# Substitutions in an antibody Fv against a DUF4242 protein

The target was a bacterial DUF4242 domain-containing protein: MPRYLIERDLPGAANLTTEDLAKIARTSNDAVASLGVPYTWVTSYVAGDKIYCVHEAQDAETIREHARRGGFPCTLVAEVTNEFGPQTADLMPAR

The starting Fv, with heavy (H:) and light (L:) chains each numbered sequentially, was: VH: QITLKESGPTLVKPTQTLTLTCTFSGFDFSALGILISWIRQPPGKALEWLASITDINIKSYNPSLKSRLTVTKDTSKNQVVLTMTNMDPVDTATYYCARVYDRTADYWGQGTLVTVSS VL: DIQMTQSPSSLSTSVGDRVTITCRASQDIYKFLAWYQQKPGKAPKLLIYDASNLQSGVASRFSGSGSGTDFTFTISSLQPEDVATYFCQQAPDVSLTFGQGTKLEIK

Co-folded model of the target and the binder:
């Protein structure tokens, strides 16, 4: 399934407690279960007043449907077309 | 029976802070995907979304107004409260609270007209 | 920011006529569009959600269609009680954006 990066504007996100995150996670898991289609929540990062999520689904509409069912902000939905890191430099062998 | 009702002042002077309360009943605010939203309508003009809140305190604000808006809840009283600072005559409008489910407002309060004048 | 263009801004027609109102979004909003009816002095009433789904208790003469950027609302046979302003509303996100409305009158 395609992988998506999602940006969520959420004022006060930096102040979310572990208890708050557990409630959000339960809501997200319930929303995933309600979809009736393949869907994977990979991970999420809280950074400042934003949450960045990595999900896998068949299309961007499904990503937005998950957000709609959970009541989550969904400011940006972008398909991840490539991933790279420090080791990528080593994939170009001499000759 | 799902109901929402707005309460608060109907006349506010410029620069004052408006506080409106939405009292709701007949549905479970903790149910998946339910939000309470504040939406206003200036006389003869389009509806304008102000703020939304979920039972788990996910809050969203209209970006053009967010510095003036605060939304809070008291789940034990079935209430959501909107605070809007530095009121101006252009903020004269009917203010609604609504239940939003799946991004649509399926139940609305009757609205309260707030007039901002000297 | 998503812009909504609703047309026409007003419409005058006869009882029994077919009424068509359109909304266009500035970007793809998939099926995430609703239609509301508002009578003078009243709160809006939801008629259509997800572009084409009729809200419970709404008369079957109302319908909606479309996806992506172009959406249509139809009253198959106008009744006297349908005099109102009609709004589209998009929400691919938690922000709700409403069209400016179409005022419907009977001539």
């Amino acid at each position: 399934m395609p992988r998506y990066l999602i940006e969520r504007d959420l004022p006060g996100a930096a102040n979310l407690t572990t208890e708050d995150l557990a409630k959000i996670a339960r809501t997200s898991n319930d929303a995933v279960a309600s979809l009736g289609v393949p869907y994977t929540w990979v991970t999420s990062y809280v950074a400042g007043d934003k949450i960045y999520c990595v999900h896998e689904a068949q299309d961007a509409e499904t990503i937005r449907e998950h957000a709609r069912r959970g009541g989550f902000p969904c400011t940006l939905v972008a398909e991840v077309t490539n991933e790279f890191g420090p080791q990528t430099a080593d994939l170009m062998p001499a000759r | 029976q799902i109901t929402l009702k707005e309460s608060g002042p109907t006349l506010v002077k410029p620069t004052q802070t408006l506080t409106l309360t939405c009292t709701f009943s007949g549905f479970d605010f903790s149910a998946l995907g339910i939000l309470i939203s504040w939406i206003r309508q200036p006389p003869g003009k389009a509806l304008e979304w102000l703020a939304s809140i979920t039972d788990i305190n996910i809050k969203s604000y209209n970006p053009s107004l967010k510095s003036r808006l605060t939304v809070t809840k008291d789940t034990s009283k079935n209430q959501v409260v909107l605070t809007m600072t530095n009121m101006d005559p252009v903020d004269t409008a009917t203010y609604y609270c609504a239940r939003v489910y799946d991004r649509t407002a399926d139940y609305w309060g009757q609205g309260t007209l707030v007039t901002v004048s000297s | 920011d998503i812009q909504m263009t609703q047309s026409p801004s007003s419409l005058s027609t006869s009882v029994g006529d077919r009424v068509t109102i359109t909304c266009r979004a500035s970007q793809d909003i998939y099926k995430f569009l609703a239609w509301y009816q508002q009578k003078p002095g009243k709160a809006p009433k939801l008629l259509i959600y997800d572009a084409s789904n009729l809200q419970s208790g709404v008369a079957s003469r109302f319908s909606g269609s479309g996806s992506g950027t172009d959406f249509t609302f139809t009253i198959s046979s106008l009744q006297p009680e349908d005099v109102a302003t009609y709004f589209c509303q998009q929400a691919p996100d938690v922000s709700l954006t409403f069209g400016q409305g179409t005022k419907l009158e009977i001539k």

All structures and binding effects were predicted by computation, and none was measured experimentally.

## H:L32E

The call on H:L32E was far worse predicted binding than the starting design. In CDR-H1, the leucine had rested against target D30, A31 and R69, whereas the variant could not be placed reliably. A carboxylate here may have sacrificed nonpolar contact while repelling D30.

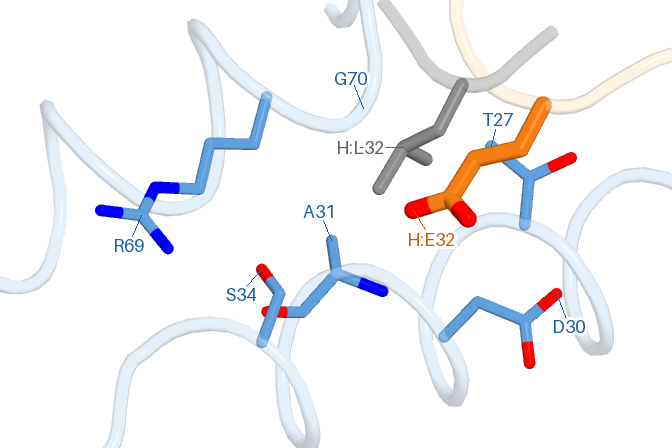
H:L32E near target D30, A31 and R69, with the old side chain gray, the new one orange and target residues blue. Throughout, dashed lines are the polar contacts of just the one model drawn; the text counts only contacts that most of the models share.

## L:F32L

L:F32L was flagged as probably indistinguishable in predicted affinity from the current lead, still the starting design. The CDR-L1 phenylalanine had touched target R64 and R68, and leucine kept only R68. Among other shifts, H:D102 exchanged its backbone hydrogen bond to R68 for a salt bridge, possibly offsetting the loss. The substitution was not retained.

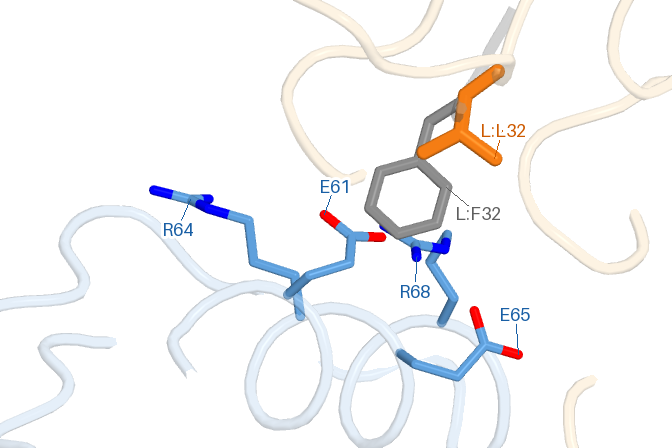
L:F32L with target E61, R64, E65 and R68.

## H:Y61W

As a result of H:Y61W, much predicted affinity was lost. The CDR-H2 tyrosine had lain against target loop residue P11, a common pairing of aromatic ring and proline. Tryptophan gave no dependable binding mode, suggesting that its larger ring did not fit.

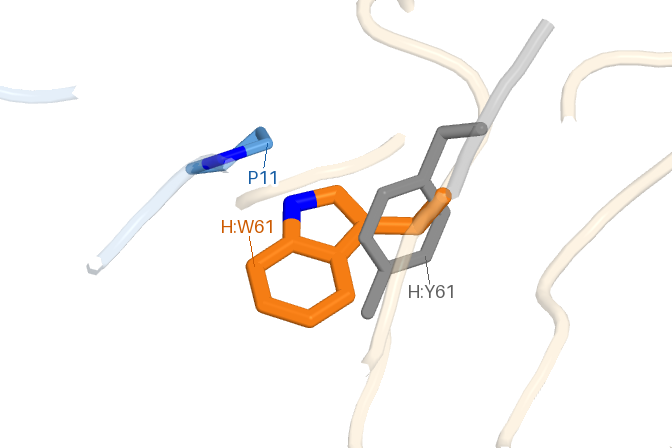
H:Y61W beside target P11.

## H:S60N

For H:S60N, the computed verdict was far worse. This CDR-H2 serine had only grazed target P73, yet asparagine left the complex uncertain. So slight a contact did not explain the result.

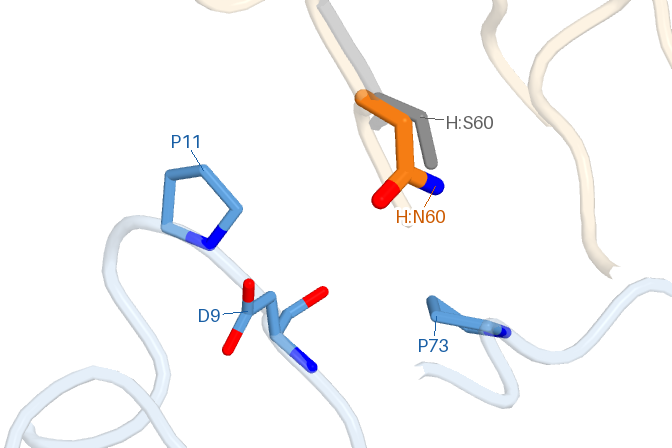
H:S60N laid onto the earlier design's pose, with target D9, P11 and P73.

## H:I58V

The prediction flagged H:I58V as probably much looser than the current lead. The CDR-H2 isoleucine had nestled against target L10, F72 and P73, and valine yielded no trustworthy placement. Being one carbon smaller, it may have underfilled this hydrophobic patch.

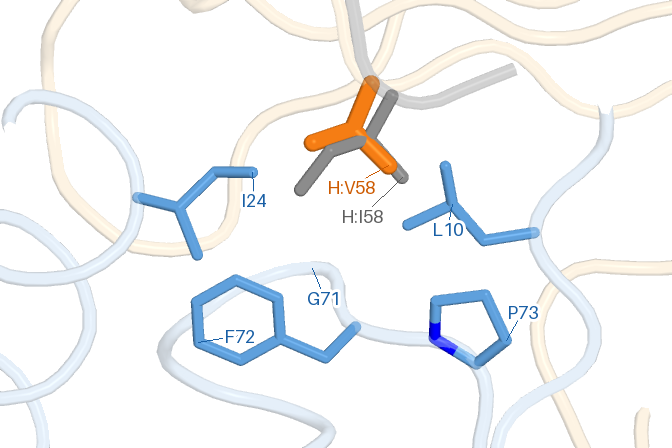
H:I58V among target L10, F72 and P73.

## L:V94T

With L:V94T, modelled affinity fell sharply. The CDR-L3 valine had contacted target P73, but the variant had no well-defined position on the target. Threonine has nearly the same shape, so the likely problem was a hydroxyl replacing a methyl beside the nonpolar proline ring.

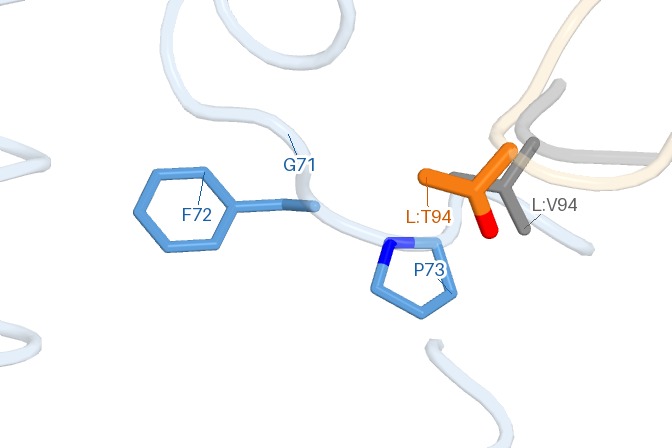
L:V94T beside target G71, F72 and P73.

## H:I56R

The call on H:I56R was far weaker expected binding. In CDR-H2, isoleucine had leaned on the target's helical K23, I24 and T27. No convincing complex emerged with arginine, whose length and positive charge plausibly suited a site beside K23 poorly.

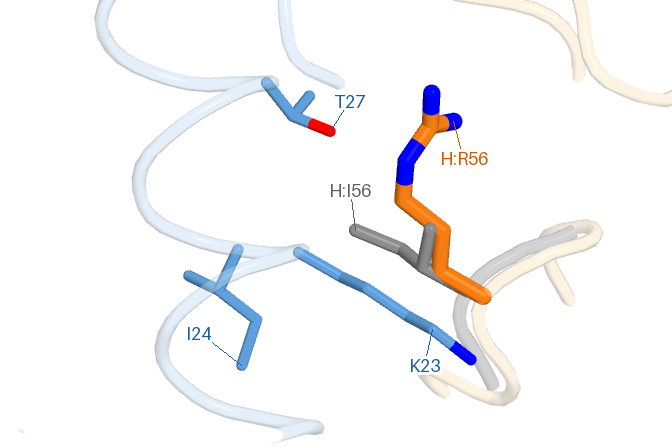
H:I56R laid onto the earlier design's pose, with target K23, I24 and T27.

## L:Y30W

L:Y30W was flagged by the prediction as probably tighter than the current lead. Both tyrosine and tryptophan at this CDR-L1 position lay against target E61 and R64. With the partners unchanged, the broader indole may simply have covered their side chains more fully. This variant became the current lead.

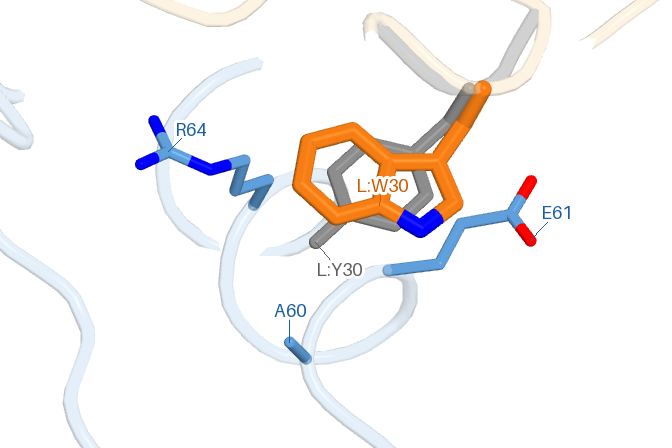
L:Y30W with target A60, E61 and R64.

## L:D93R

As a result of L:D93R, computed affinity dropped steeply. The CDR-L3 aspartate had touched target C74 and hydrogen-bonded to its backbone, while the variant's binding geometry was unresolved. Arginine presumably could not replace a short hydrogen-bond acceptor, and nearby target R64 may have repelled it.

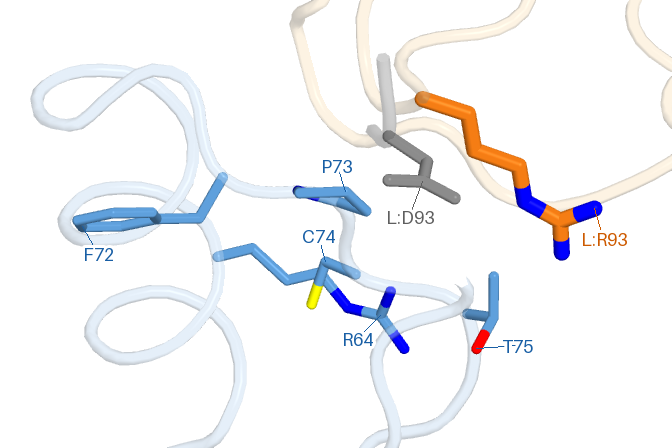
L:D93R near target R64, P73 and C74.

## H:D102K

For H:D102K, the computed verdict was better. The CDR-H3 aspartate had contacted target R68 and made a backbone hydrogen bond to it. Lysine formed a salt bridge with target E65 and lay along R68 and R69, despite their like charge. Elsewhere, H:L32 lost its R69 contact, and L:K31 no longer sat close to R68. Reaching E65 plausibly outweighed the repulsion. The substitution joined L:Y30W in the current lead.

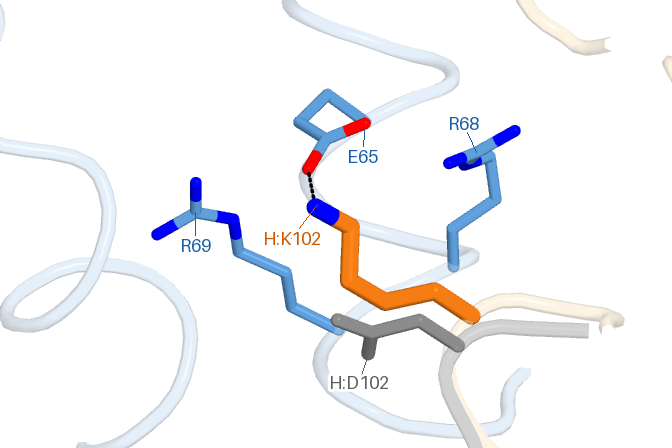
H:D102K with target E65, R68 and R69.

## H:K102Y

H:K102Y was flagged as probably much looser in predicted binding than the current lead. Tyrosine still touched target R68 and R69 and made a backbone hydrogen bond to R68, but the E65 salt bridge disappeared. H:L32 regained target R69, while H:I58 lost target P73. Together with the aspartate result, this suggested that pairing with E65 mattered more than covering the arginines. Lysine stayed.

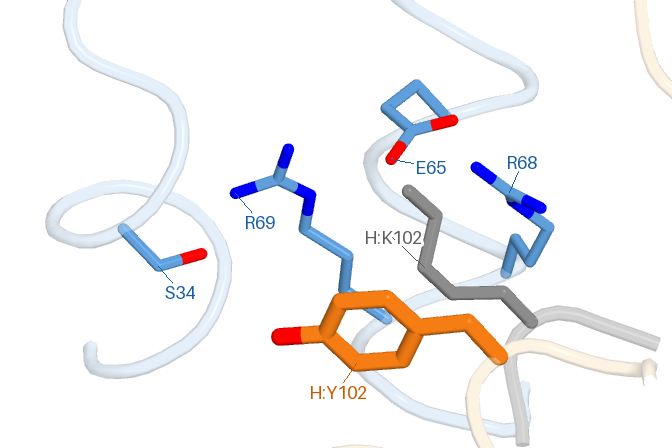
H:K102Y with target S34, E65, R68 and R69.

## L:D50M

L:D50M cost a large amount of predicted affinity. The CDR-L2 aspartate had formed a salt bridge with target R68, and the methionine variant could not be positioned with confidence. A neutral side chain probably deprived R68 of an important countercharge.

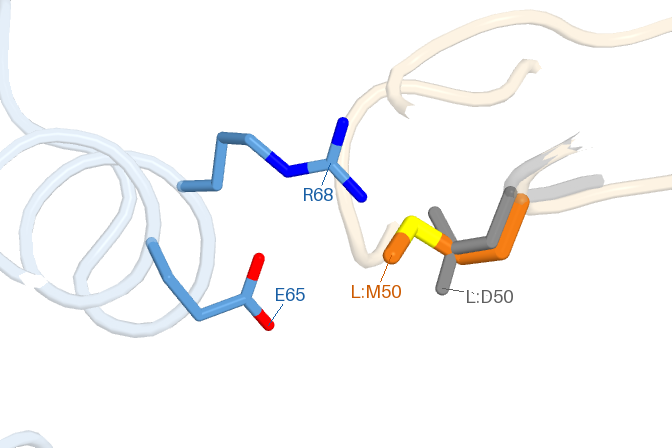
L:D50M laid onto the earlier design's pose, with target E65 and R68.

## H:Y101V

The call on H:Y101V was no appreciable difference in modelled binding. The CDR-H3 tyrosine had merely brushed target R69, and valine made no consistent target contact. The ring apparently contributed little, and the current lead was unchanged.

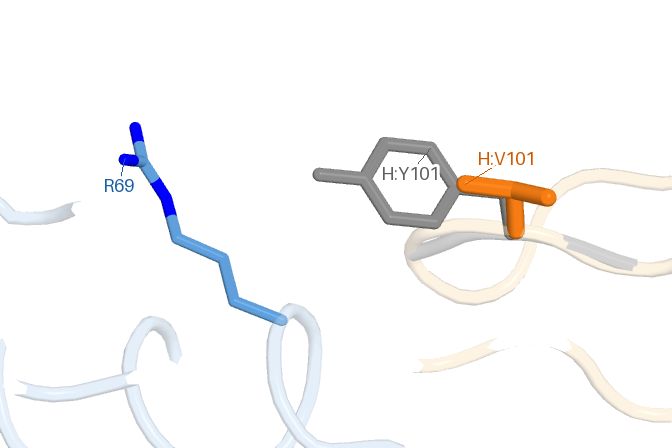
H:Y101V near target R69.

## L:P92V

The prediction flagged L:P92V as probably tighter than the current lead. In CDR-L3, proline had made a backbone hydrogen bond to target R64, whereas valine rested against that residue. L:W30 also gained contact with target A60, and L:A91 gained a backbone hydrogen bond to target R68. Removing proline's constraint may have let the loop settle more favorably. The substitution was carried forward.

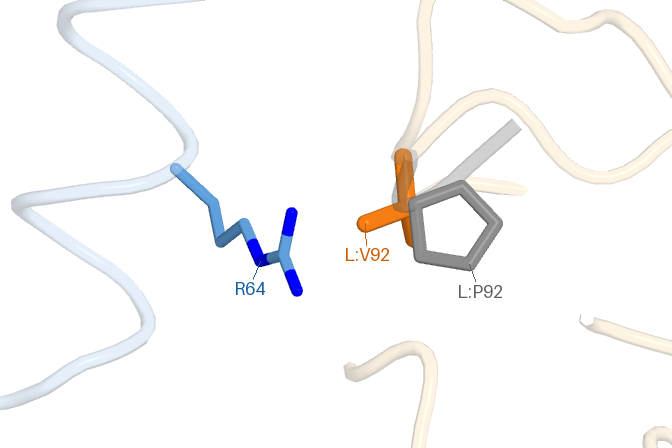
L:P92V beside target R64.

## H:R103K

As a result of H:R103K, expected affinity was essentially neither gained nor lost. Lysine preserved this CDR-H3 position's contact with target R68 and its hydrogen bond to the backbone of target F72, while H:L35 gained contact with target G71. Either long hydrogen-bond donor seemed adequate, and arginine was kept.

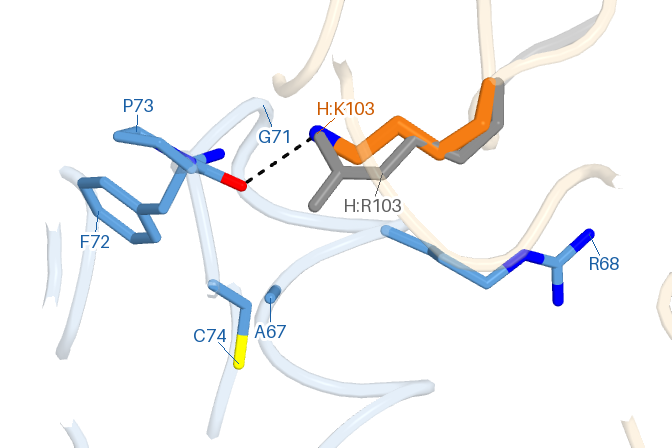
H:R103K with target R68, G71 and F72.

## The final design

The best design combined L:Y30W, H:D102K and L:P92V. It was predicted to bind far better than the starting design, with a confidently modelled interface.

Its sequence was: VH: QITLKESGPTLVKPTQTLTLTCTFSGFDFSALGILISWIRQPPGKALEWLASITDINIKSYNPSLKSRLTVTKDTSKNQVVLTMTNMDPVDTATYYCARVYKRTADYWGQGTLVTVSS VL: DIQMTQSPSSLSTSVGDRVTITCRASQDIWKFLAWYQQKPGKAPKLLIYDASNLQSGVASRFSGSGSGTDFTFTISSLQPEDVATYFCQQAVDVSLTFGQGTKLEIK

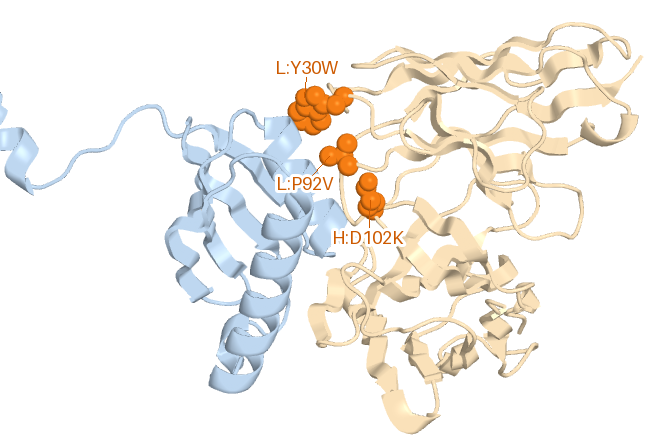
The whole final complex, with the target pale blue, the binder pale orange and the side chains changed by L:Y30W, H:D102K and L:P92V as orange spheres.

## What the target wanted from a binder

Along the target's charged helix, the predictions favored a broad aromatic at L:30 over A60, E61 and R64, and valine at L:92 against R64. They also favored charges matched to individual target partners: lysine at H:102 for E65, and aspartate at L:50 for R68. Either arginine or lysine at H:103 could reach the target's F72 backbone.

Elsewhere, the predictions favored closely fitted, largely nonpolar side chains. H:L32 lay against target D30 and A31, and H:I56 against target K23, I24 and T27. H:I58, H:Y61 and L:V94 covered the target loop patch of L10, P11, F72 and P73. Serine was preferred to asparagine at H:60, and aspartate to arginine at L:93, although neither was among the final design's main contacts. Leucine at L:32 and valine at H:101 were tolerated without benefit.

The changes to avoid, on these predictions, were glutamate at H:32, arginine at H:56, a hydroxyl at L:94, a smaller side chain at H:58, a larger ring at H:61, and loss of either salt bridge to target E65 or R68.